# Redesigning a nanobody against MsrB

The target is peptide methionine sulfoxide reductase MsrB.

Target sequence: MADGGEQRMDLPEKEWRERLSPEQYHVLREAGTEPPFAGRYVHNHETGEYRCAGCGELLFTSDSKYDSGSGWPSFTQPAASTIVEHADTSHGMRRVEVRCAKCDGHLGHLFPDGPGPTGLRYCINSAALDFRNDK

Starting nanobody, numbered sequentially rather than by an antibody scheme: EVQLQASGGGLVQAGGSLRLSCAASRSLSDFILAGWYRQAPGKQRELVASILKGDMANYPDSVKGRFAISRDNAENTVYLQMNSLKPEDTAVYYCNTVSSVLQRFWGQGTQVTVSS

Folding the sequences together gives this model.
Amino acid sequence: MADGGEQRMDLPEKEWRERLSPEQYHVLREAGTEPPFAGRYVHNHETGEYRCAGCGELLFTSDSKYDSGSGWPSFTQPAASTIVEHADTSHGMRRVEVRCAKCDGHLGHLFPDGPGPTGLRYCINSAALDFRNDK
Amino acid sequence: EVQLQASGGGLVQAGGSLRLSCAASRSLSDFILAGWYRQAPGKQRELVASILKGDMANYPDSVKGRFAISRDNAENTVYLQMNSLKPEDTAVYYCNTVSSVLQRFWGQGTQVTVSS
């Protein structure tokens, strides 16, 4: 289920509320979406790693980040096998949700209009991410 | 290993319709994305349609409104319905899939020729 050697991080919601800011909790645990262009990483162009704000797992690197014009951080591919996808054909909005494989935190959605070799756009909430600059 | 078998190409008059099929040797649920590309002589291969596991589709402006991609999980088949065909749609059409680990697989091409 999770990638090899990584344990799941199953915590009570009370503990998540203590570990996360209200903004992070709303996105990661309640599947909320931050407003467009409000996220702190929408225009981040620094070199580094984007890790899950809930559990610290590596999700993306700056190499795959691009400006999509969507209002949210956008990536062409994950950096590791730490993201799971859930097709949601039962709702009126036919989208694919992406979550962190370790903590099951909501990250955002997947779209078929990516410019890279995968054809995919990972559209991710800034509040779900913790950027670590290499400098 | 994944095998993709494309069929349904042929010769058709302008304004006509064709339906392409792409049968997969494995369950379509194993793929996050499926699509159709085309390549005319002397041109680069270009995207014609793509469809996510959740059925959201993407089309370039050149075919939007005329072409429709769909998938049938029971038959493990991806379809491309092509309506209002134009001579400019003449090309070899290739289907492909992308797995959840981002591995891409291609089918053999099927020729579509649209005469005026």
């Amino acid at each position: 289920m999770a990638d090899g050697g990584e344990q799941r991080m199953d915590l009570p919601e009370k503990e998540w509320r203590e570990r996360l800011s209200p903004e992070q909790y709303h996105v990661l645990r309640e599947a909320g979406t931050e407003p467009p262009f409000a996220g702190r990483y929408v225009h981040n162009h620094e070199t580094g790693e984007y890790r899950c704000a809930g559990c610290g797992e590596l999700l993306f690197t700056s190499d795959s980040k691009y400006d999509s014009g969507s209002g949210w951080p956008s990536f062409t591919q994950p950096a590791a096998s730490t993201i799971v996808e859930h097709a949601d054909t039962s709702h009126g909005m036919r989208r694919v949700e992406v979550r962190c494989a370790k903590c099951d935190g909501h990250l955002g959605h997947l779209f078929p209009d990516g410019p890279g070799p995968t054809g995919l756009r990972y559209c991710i909430n800034s509040a779900a991410l913790d950027f670590r600059n290499d400098k | 290993e994944v095998q993709l078998q494309a069929s349904g190409g042929g010769l058709v008059q302008a304004g006509g319709s064709l339906r392409l099929s792409c049968a997969a040797s494995r369950s379509l649920s194993d793929f996050i994305l499926a699509g159709w590309y085309r390549q005319a002589p002397g041109k680069q291969r270009e995207l014609v349609a793509s469809i996510l596991k959740g059925d959201m589709a993407n089309y370039p402006d050149s075919v939007k409104g005329r072409f429709a991609i769909s998938r049938d999980n029971a038959e493990n088949t991806v379809y491309l319905q092509m309506n209002s065909l134009k001579p400019e749609d003449t090309a070899v059409y290739y289907c492909n899939t992308v797995s959840s680990v981002l591995q891409r697989f291609w089918g053999q091409g099927t020729q579509v020729t649209v005469s005026s």

All structures and binding effects described here are predicted by computation, not measured.

## Round 1: What do L102F and R104K do?

Result: The pair is predicted to be harmless, ranking about level with the starting nanobody, which remains the template (the best design so far).

Both replacements lie in CDR3, the nanobody's third binding loop. Leu102 rests against the target's Pro78 and Thr118, and the larger phenylalanine also reaches Leu120 and Tyr122. Nanobody Ile32 gains contact with that leucine too. However, Arg104 hydrogen-bonds to the target backbone at Pro117 and Thr118, while lysine keeps only the Pro117 bond. The gains and loss may cancel.

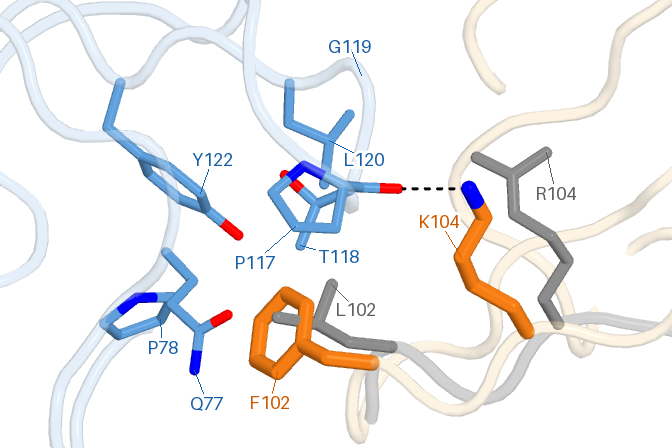
L102F and R104K near target Pro78, Pro117, Thr118, Leu120 and Tyr122, with old side chains gray, new ones orange and target residues blue. Only one of the repeated predictions is pictured each time, with dashes for its possible hydrogen bonds; a bond that most other predictions lack is treated as absent in the text.

## Round 2: How do I32T and N58Q fare?

Result: This design ranks far worse than the template.

Ile32 in CDR1 packs against target Glu85 and Leu110. Asn58 in CDR2 lies against target Pro112 and Asp113 and hydrogen-bonds to the proline's backbone. Threonine offers less nonpolar surface, and glutamine moves the amide farther out. Either could be responsible, but the variant has no reliable bound structure to inspect.

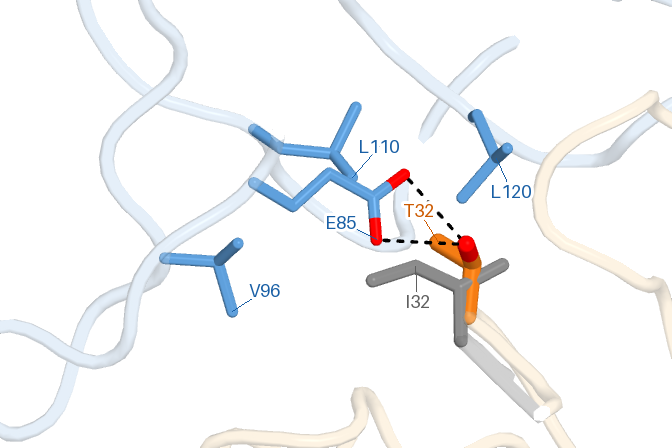
I32T beside target Glu85, Val96, Leu110 and Leu120.

## Round 3: What happens with L52Y and G54D?

Result: Together they are predicted to be very harmful.

In CDR2, Leu52 sits on a hydrophobic patch formed by the target's Val96, Leu110, Phe111 and Pro112, while Gly54 only grazes target Arg94 and Val96. The variant cannot be placed with confidence. Tyrosine may crowd the patch, or aspartate may be costly to pull out of water.

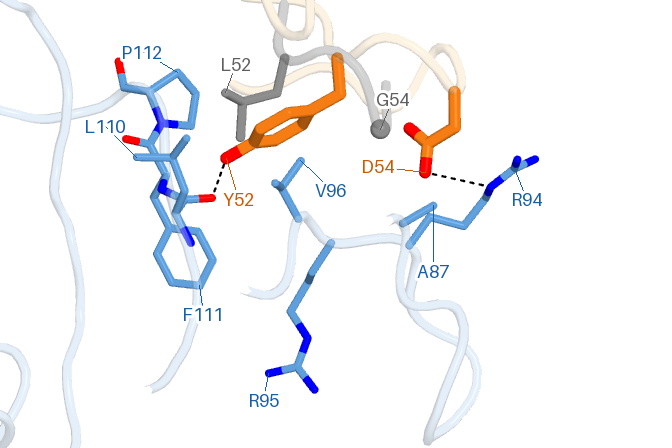
L52Y and G54D with target Arg94, Val96, Leu110, Phe111 and Pro112.

## Round 4: What is the effect of M56S?

Result: The replacement is predicted to diminish binding.

Met56 in CDR2 covers target Phe111 and Pro112, part of the same patch. Its flexible, nonpolar side chain suits those rings. Serine's contacts are uncertain, but it is probably too short and polar to do the same job.

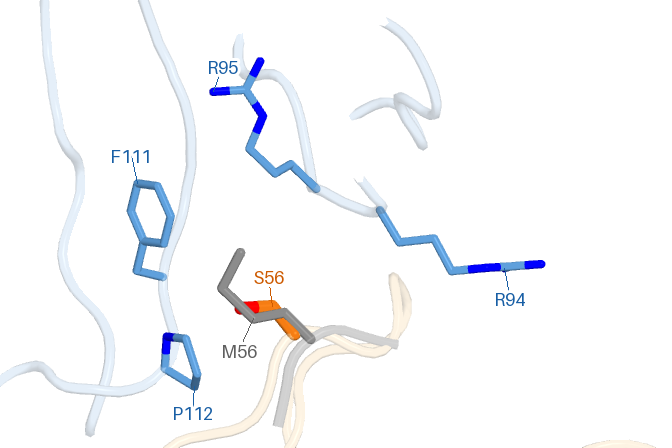
M56S next to target Phe111 and Pro112.

## Round 5: Where does N58R rank?

Result: It ranks far worse, and the template stays.

The nanobody's compact Asn58 fits against target Pro112 and Asp113 while making its backbone hydrogen bond. Arginine might look like a partner for the aspartate, yet no convincing complex emerges. A nearby opposite charge may be of little use if the side chain cannot fit.

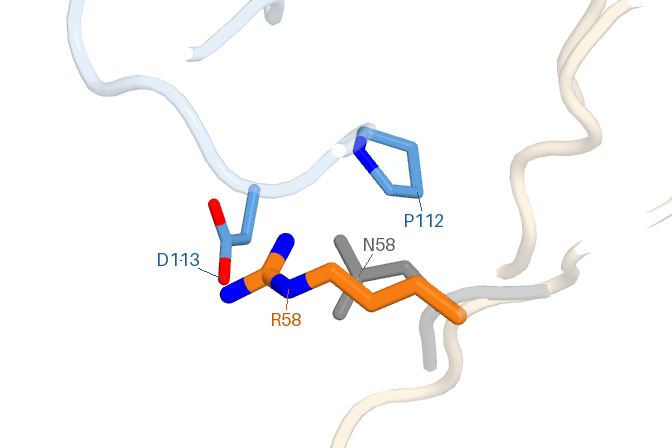
N58R beside target Pro112 and Asp113.

## Round 6: What comes of G54P and N58P?

Result: Predicted binding is sharply diminished.

Nanobody Gly54 has little contact to lose, but proline at position 58 cannot donate asparagine's hydrogen bond to target Pro112. Prolines also restrict the backbone and could reshape CDR2. With no dependable model of the complex, both explanations remain open.

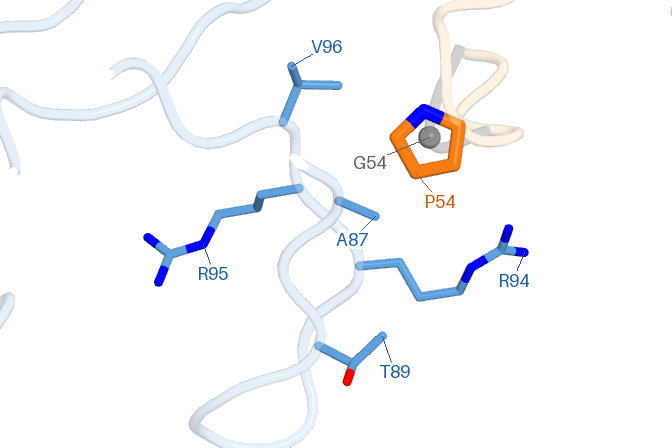
G54P near target Ala87, Arg94 and Val96.

## Round 7: How does L52E fare?

Result: This replacement is predicted to be very harmful.

Glutamate puts a charge where the nanobody's Leu52 meets target Val96, Leu110, Phe111 and Pro112, and the prediction no longer settles on a bound position. Those nonpolar side chains offer a carboxylate nothing in exchange for lost water, which likely explains the drop.

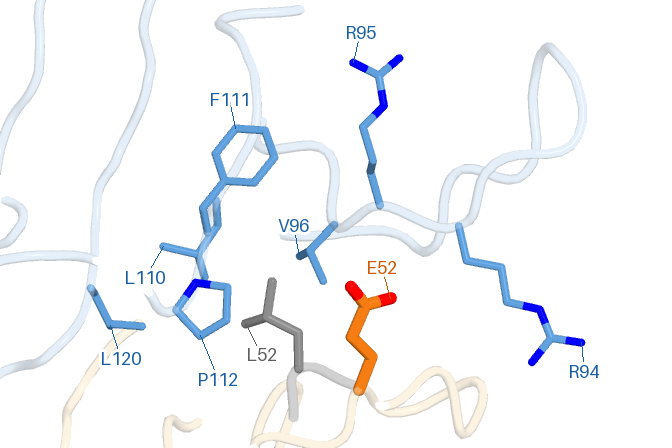
L52E among target Val96, Leu110, Phe111 and Pro112.

## Round 8: What does I32R do?

Result: The variant ranks worse.

Nanobody Ile32 touches target Glu85, so a salt bridge is conceivable, but it also touches the target's hydrophobic Leu110. Arginine's placement is unresolved. The site seems to value compact, nonpolar packing above a complementary charge.

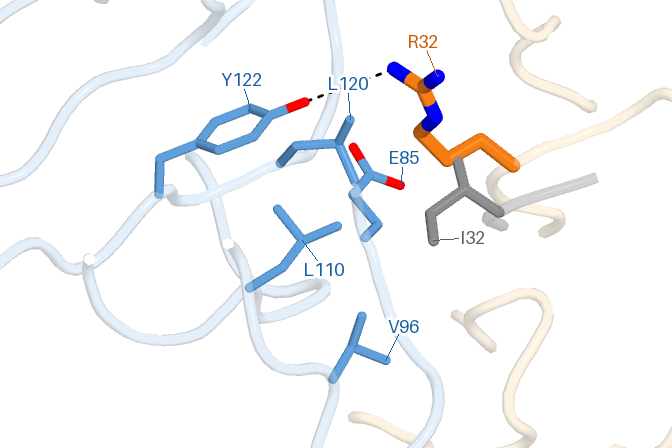
I32R near target Glu85, Val96 and Leu110.

## Round 9: What about L52F and A57V?

Result: The pair ranks far worse.

Phenylalanine keeps nanobody position 52 hydrophobic, but its rigid ring may not fit where leucine meets the patch around target Phe111. Ala57, also in CDR2, merely brushes target Pro112, and branched valine could disturb the loop. The complex is too uncertain to single out either.

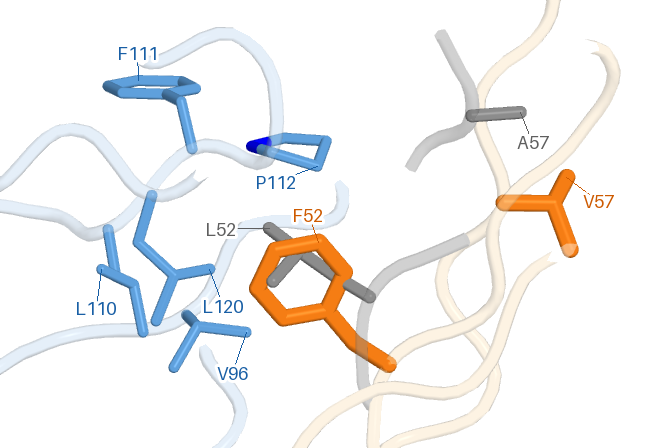
L52F and A57V with target Val96, Leu110, Phe111 and Pro112.

## Round 10: How do I32Q and M56V compare with the template?

Result: They are predicted to diminish binding greatly.

Glutamine makes nanobody position 32 polar where isoleucine met target Glu85 and Leu110. Valine keeps position 56 nonpolar but lacks methionine's reach toward target Phe111 and Pro112. Lost packing at either site is plausible, though the new contacts cannot be trusted.

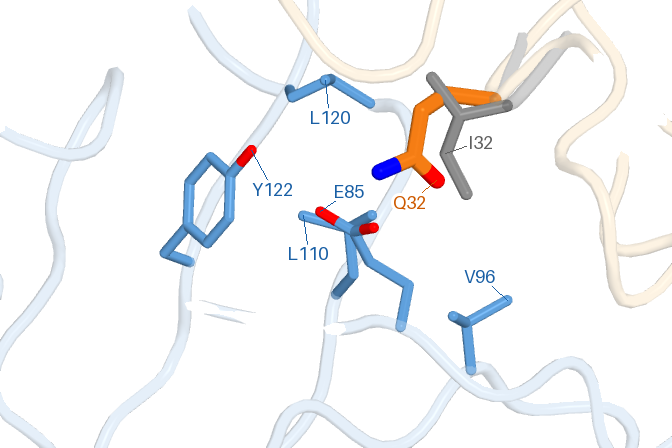
I32Q, with the variant laid onto the template's pose, near target Glu85 and Leu110.

## Round 11: What is the effect of K53R?

Result: K53R is predicted to be helpful, and this design becomes the template.

Neither lysine nor arginine at this CDR2 position keeps a consistent contact with MsrB, and both are positively charged. The contacts do not explain the gain.

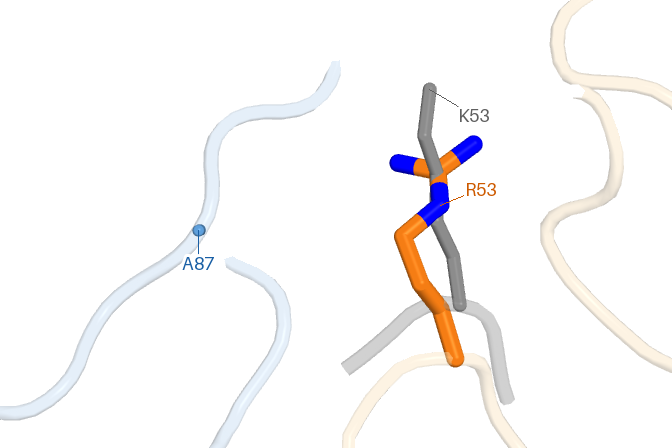
K53R shown with target Ala87.

## Round 12: Where does L33F rank?

Result: It ranks far worse than the new template.

Leu33 in CDR1 nestles against the target's Pro112, Gly119 and Leu120. With phenylalanine, the nanobody finds no well-defined position. Since both side chains are hydrophobic, size or shape is the likelier problem.

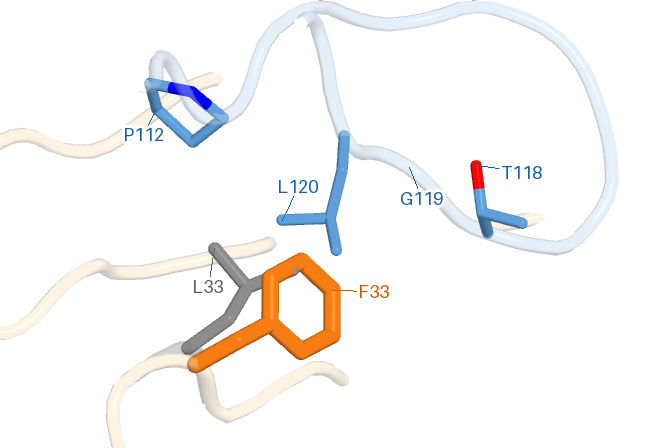
L33F beside target Pro112, Gly119 and Leu120.

## Round 13: What does N58R do on the current template?

Result: It is again predicted to be very harmful.

As in round 5, arginine replaces an asparagine that packs against target Pro112 and Asp113 and bonds to the backbone, and the complex becomes uncertain. Having Arg53 in the nanobody does not rescue it.

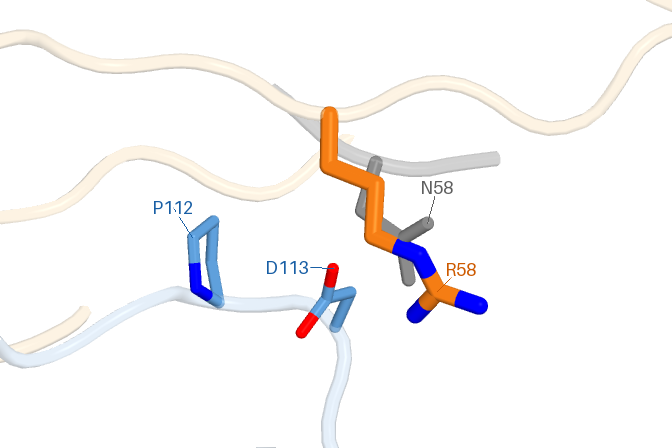
N58R with target Pro112 and Asp113.

## Round 14: What happens with S100V?

Result: The replacement is predicted to be harmless, but brings no clear gain and is not kept.

Ser100 in CDR3 only skims target Glu85, and valine makes no lasting contact. Nanobody Ile32 also loses its contact with that glutamate, suggesting that this part of the interface contributes little.

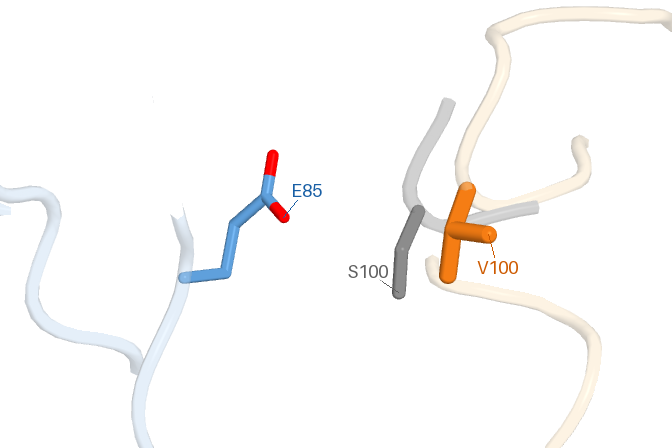
S100V near target Glu85.

## Round 15: How does R104Q fare?

Result: It ranks better and joins K53R in the template.

Arg104 in CDR3 hydrogen-bonds to the target backbone at Pro117 and Thr118, whereas glutamine touches them only lightly here. Meanwhile, nanobody Val98 gains packing against target Thr118. The smaller, neutral side chain may let the surfaces settle together, outweighing the lost bonds.

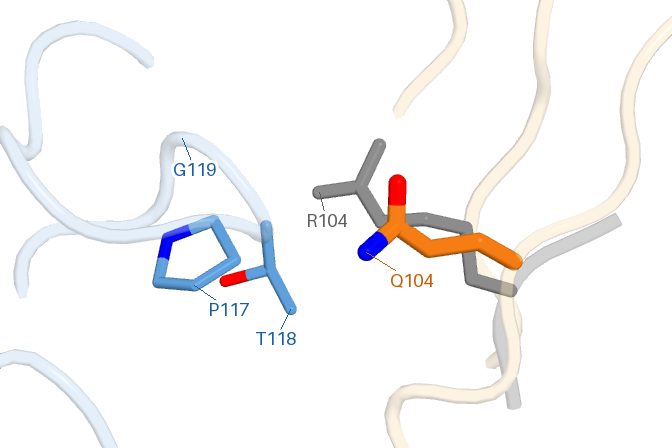
R104Q beside target Pro117, Thr118 and Gly119.

## Round 16: What comes of L102H?

Result: Binding is predicted to diminish steeply.

In this template, CDR3's Leu102 leans on target Gln77 and Pro78. Histidine leaves the bound arrangement in doubt. Phenylalanine was tolerated alongside R104K in round 1, so histidine's polarity is a likelier cause than its ring.

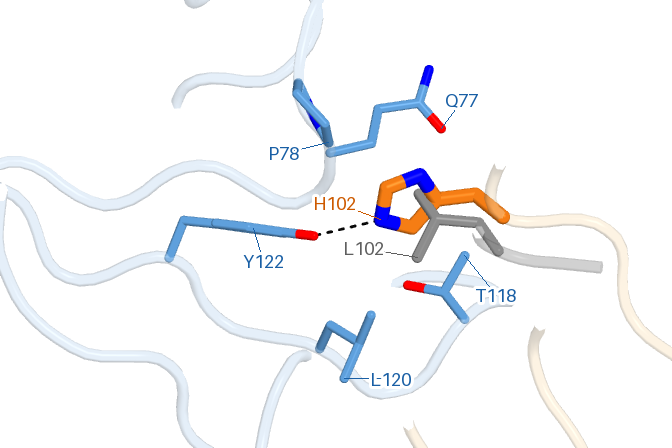
L102H near target Gln77, Pro78 and Thr118.

## Round 17: What do G54L and N58Y do?

Result: The pair is predicted to boost binding, and both enter the template.

Where nanobody Gly54 hardly reached target Arg94, leucine packs against it and against Ala87, apparently filling unused space. Nanobody Tyr58 gives up asparagine's hydrogen bond but still lies against target Pro112 and Asp113, and aromatic rings often pair well with proline. Because these CDR2 replacements arrive together, neither can take sole credit.

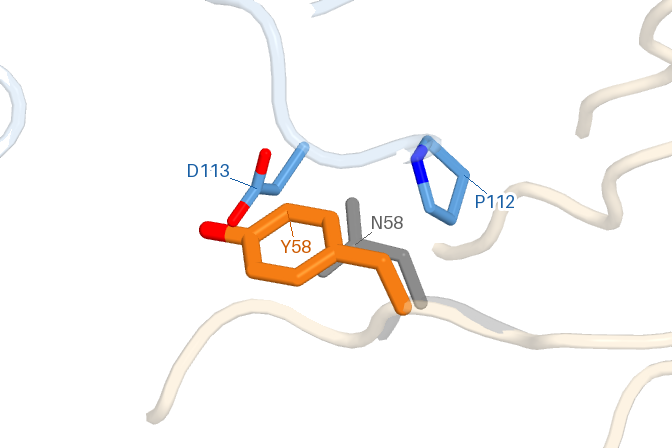
N58Y beside target Pro112 and Asp113.

## Round 18: What is the effect of Y58M?

Result: The variant ranks far worse, so Tyr58 stays.

Methionine still contacts target Pro112 and Asp113. Elsewhere, nanobody Leu54 trades target Arg94 for Val96, and nanobody Leu102 picks up target Gln77. These shifts do not obviously explain so large a drop. A flat ring may simply cover the proline better than a flexible chain.

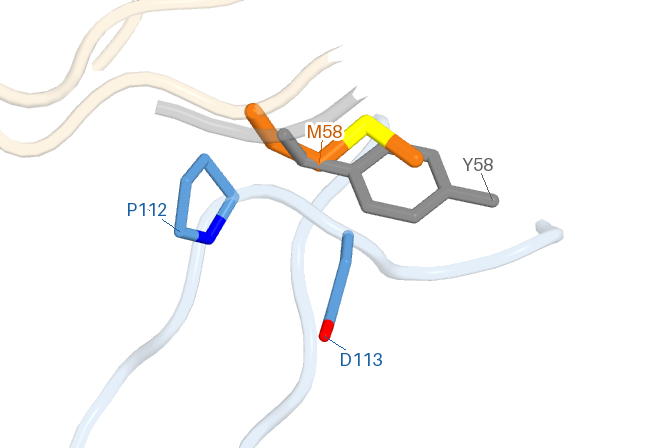
Y58M next to target Pro112 and Asp113.

## What does MsrB want from a binder?

The best design comes from round 17 and carries K53R, G54L, N58Y and R104Q. It ranks far better than the starting nanobody, and its interface is predicted with confidence.

Final sequence: EVQLQASGGGLVQAGGSLRLSCAASRSLSDFILAGWYRQAPGKQRELVASILRLDMAYYPDSVKGRFAISRDNAENTVYLQMNSLKPEDTAVYYCNTVSSVLQQFWGQGTQVTVSS

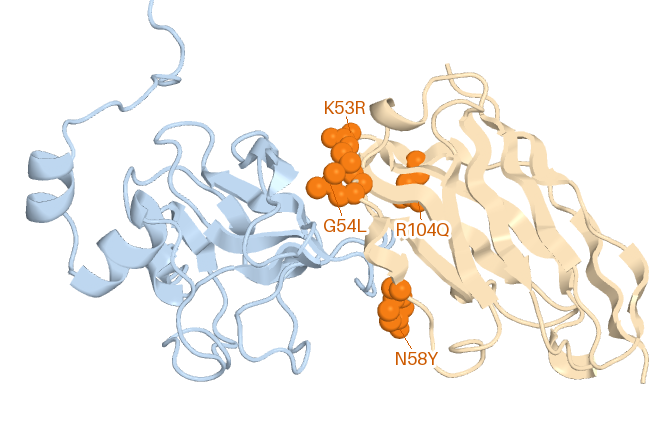
The final complex, with MsrB pale blue, the nanobody pale orange and side chains that differ from the start as orange spheres.

The predictions favor close nonpolar packing over the target's Val96, Leu110, Phe111, Pro112 and Leu120. The nanobody supplies it through medium-sized aliphatic side chains at Ile32, Leu33 and Leu52, and the longer Met56. Beside this core, they favor the combination of Leu54, against target Ala87 and Arg94, and aromatic Tyr58, against target Pro112 and Asp113.

In CDR3, the preference is for a hydrophobic residue at position 102 against target Pro78 and neutral glutamine at 104, with Val98 meeting target Thr118. In the final model, nanobody Gln104 and Ser50 hydrogen-bond to the target backbone at Pro117 and Pro112, respectively. Nanobody Arg53 is favored without an evident contact.

The predictions argue against charge at nanobody positions 32 and 52, a bulky ring at 33, a short polar residue at 56, arginine or methionine at 58, and histidine at 102. Aromatics at 52 and prolines in CDR2 also look risky, though they appear only in paired replacements. Overall, they favor keeping the hydrophobic core intact and refining the fit around its edges.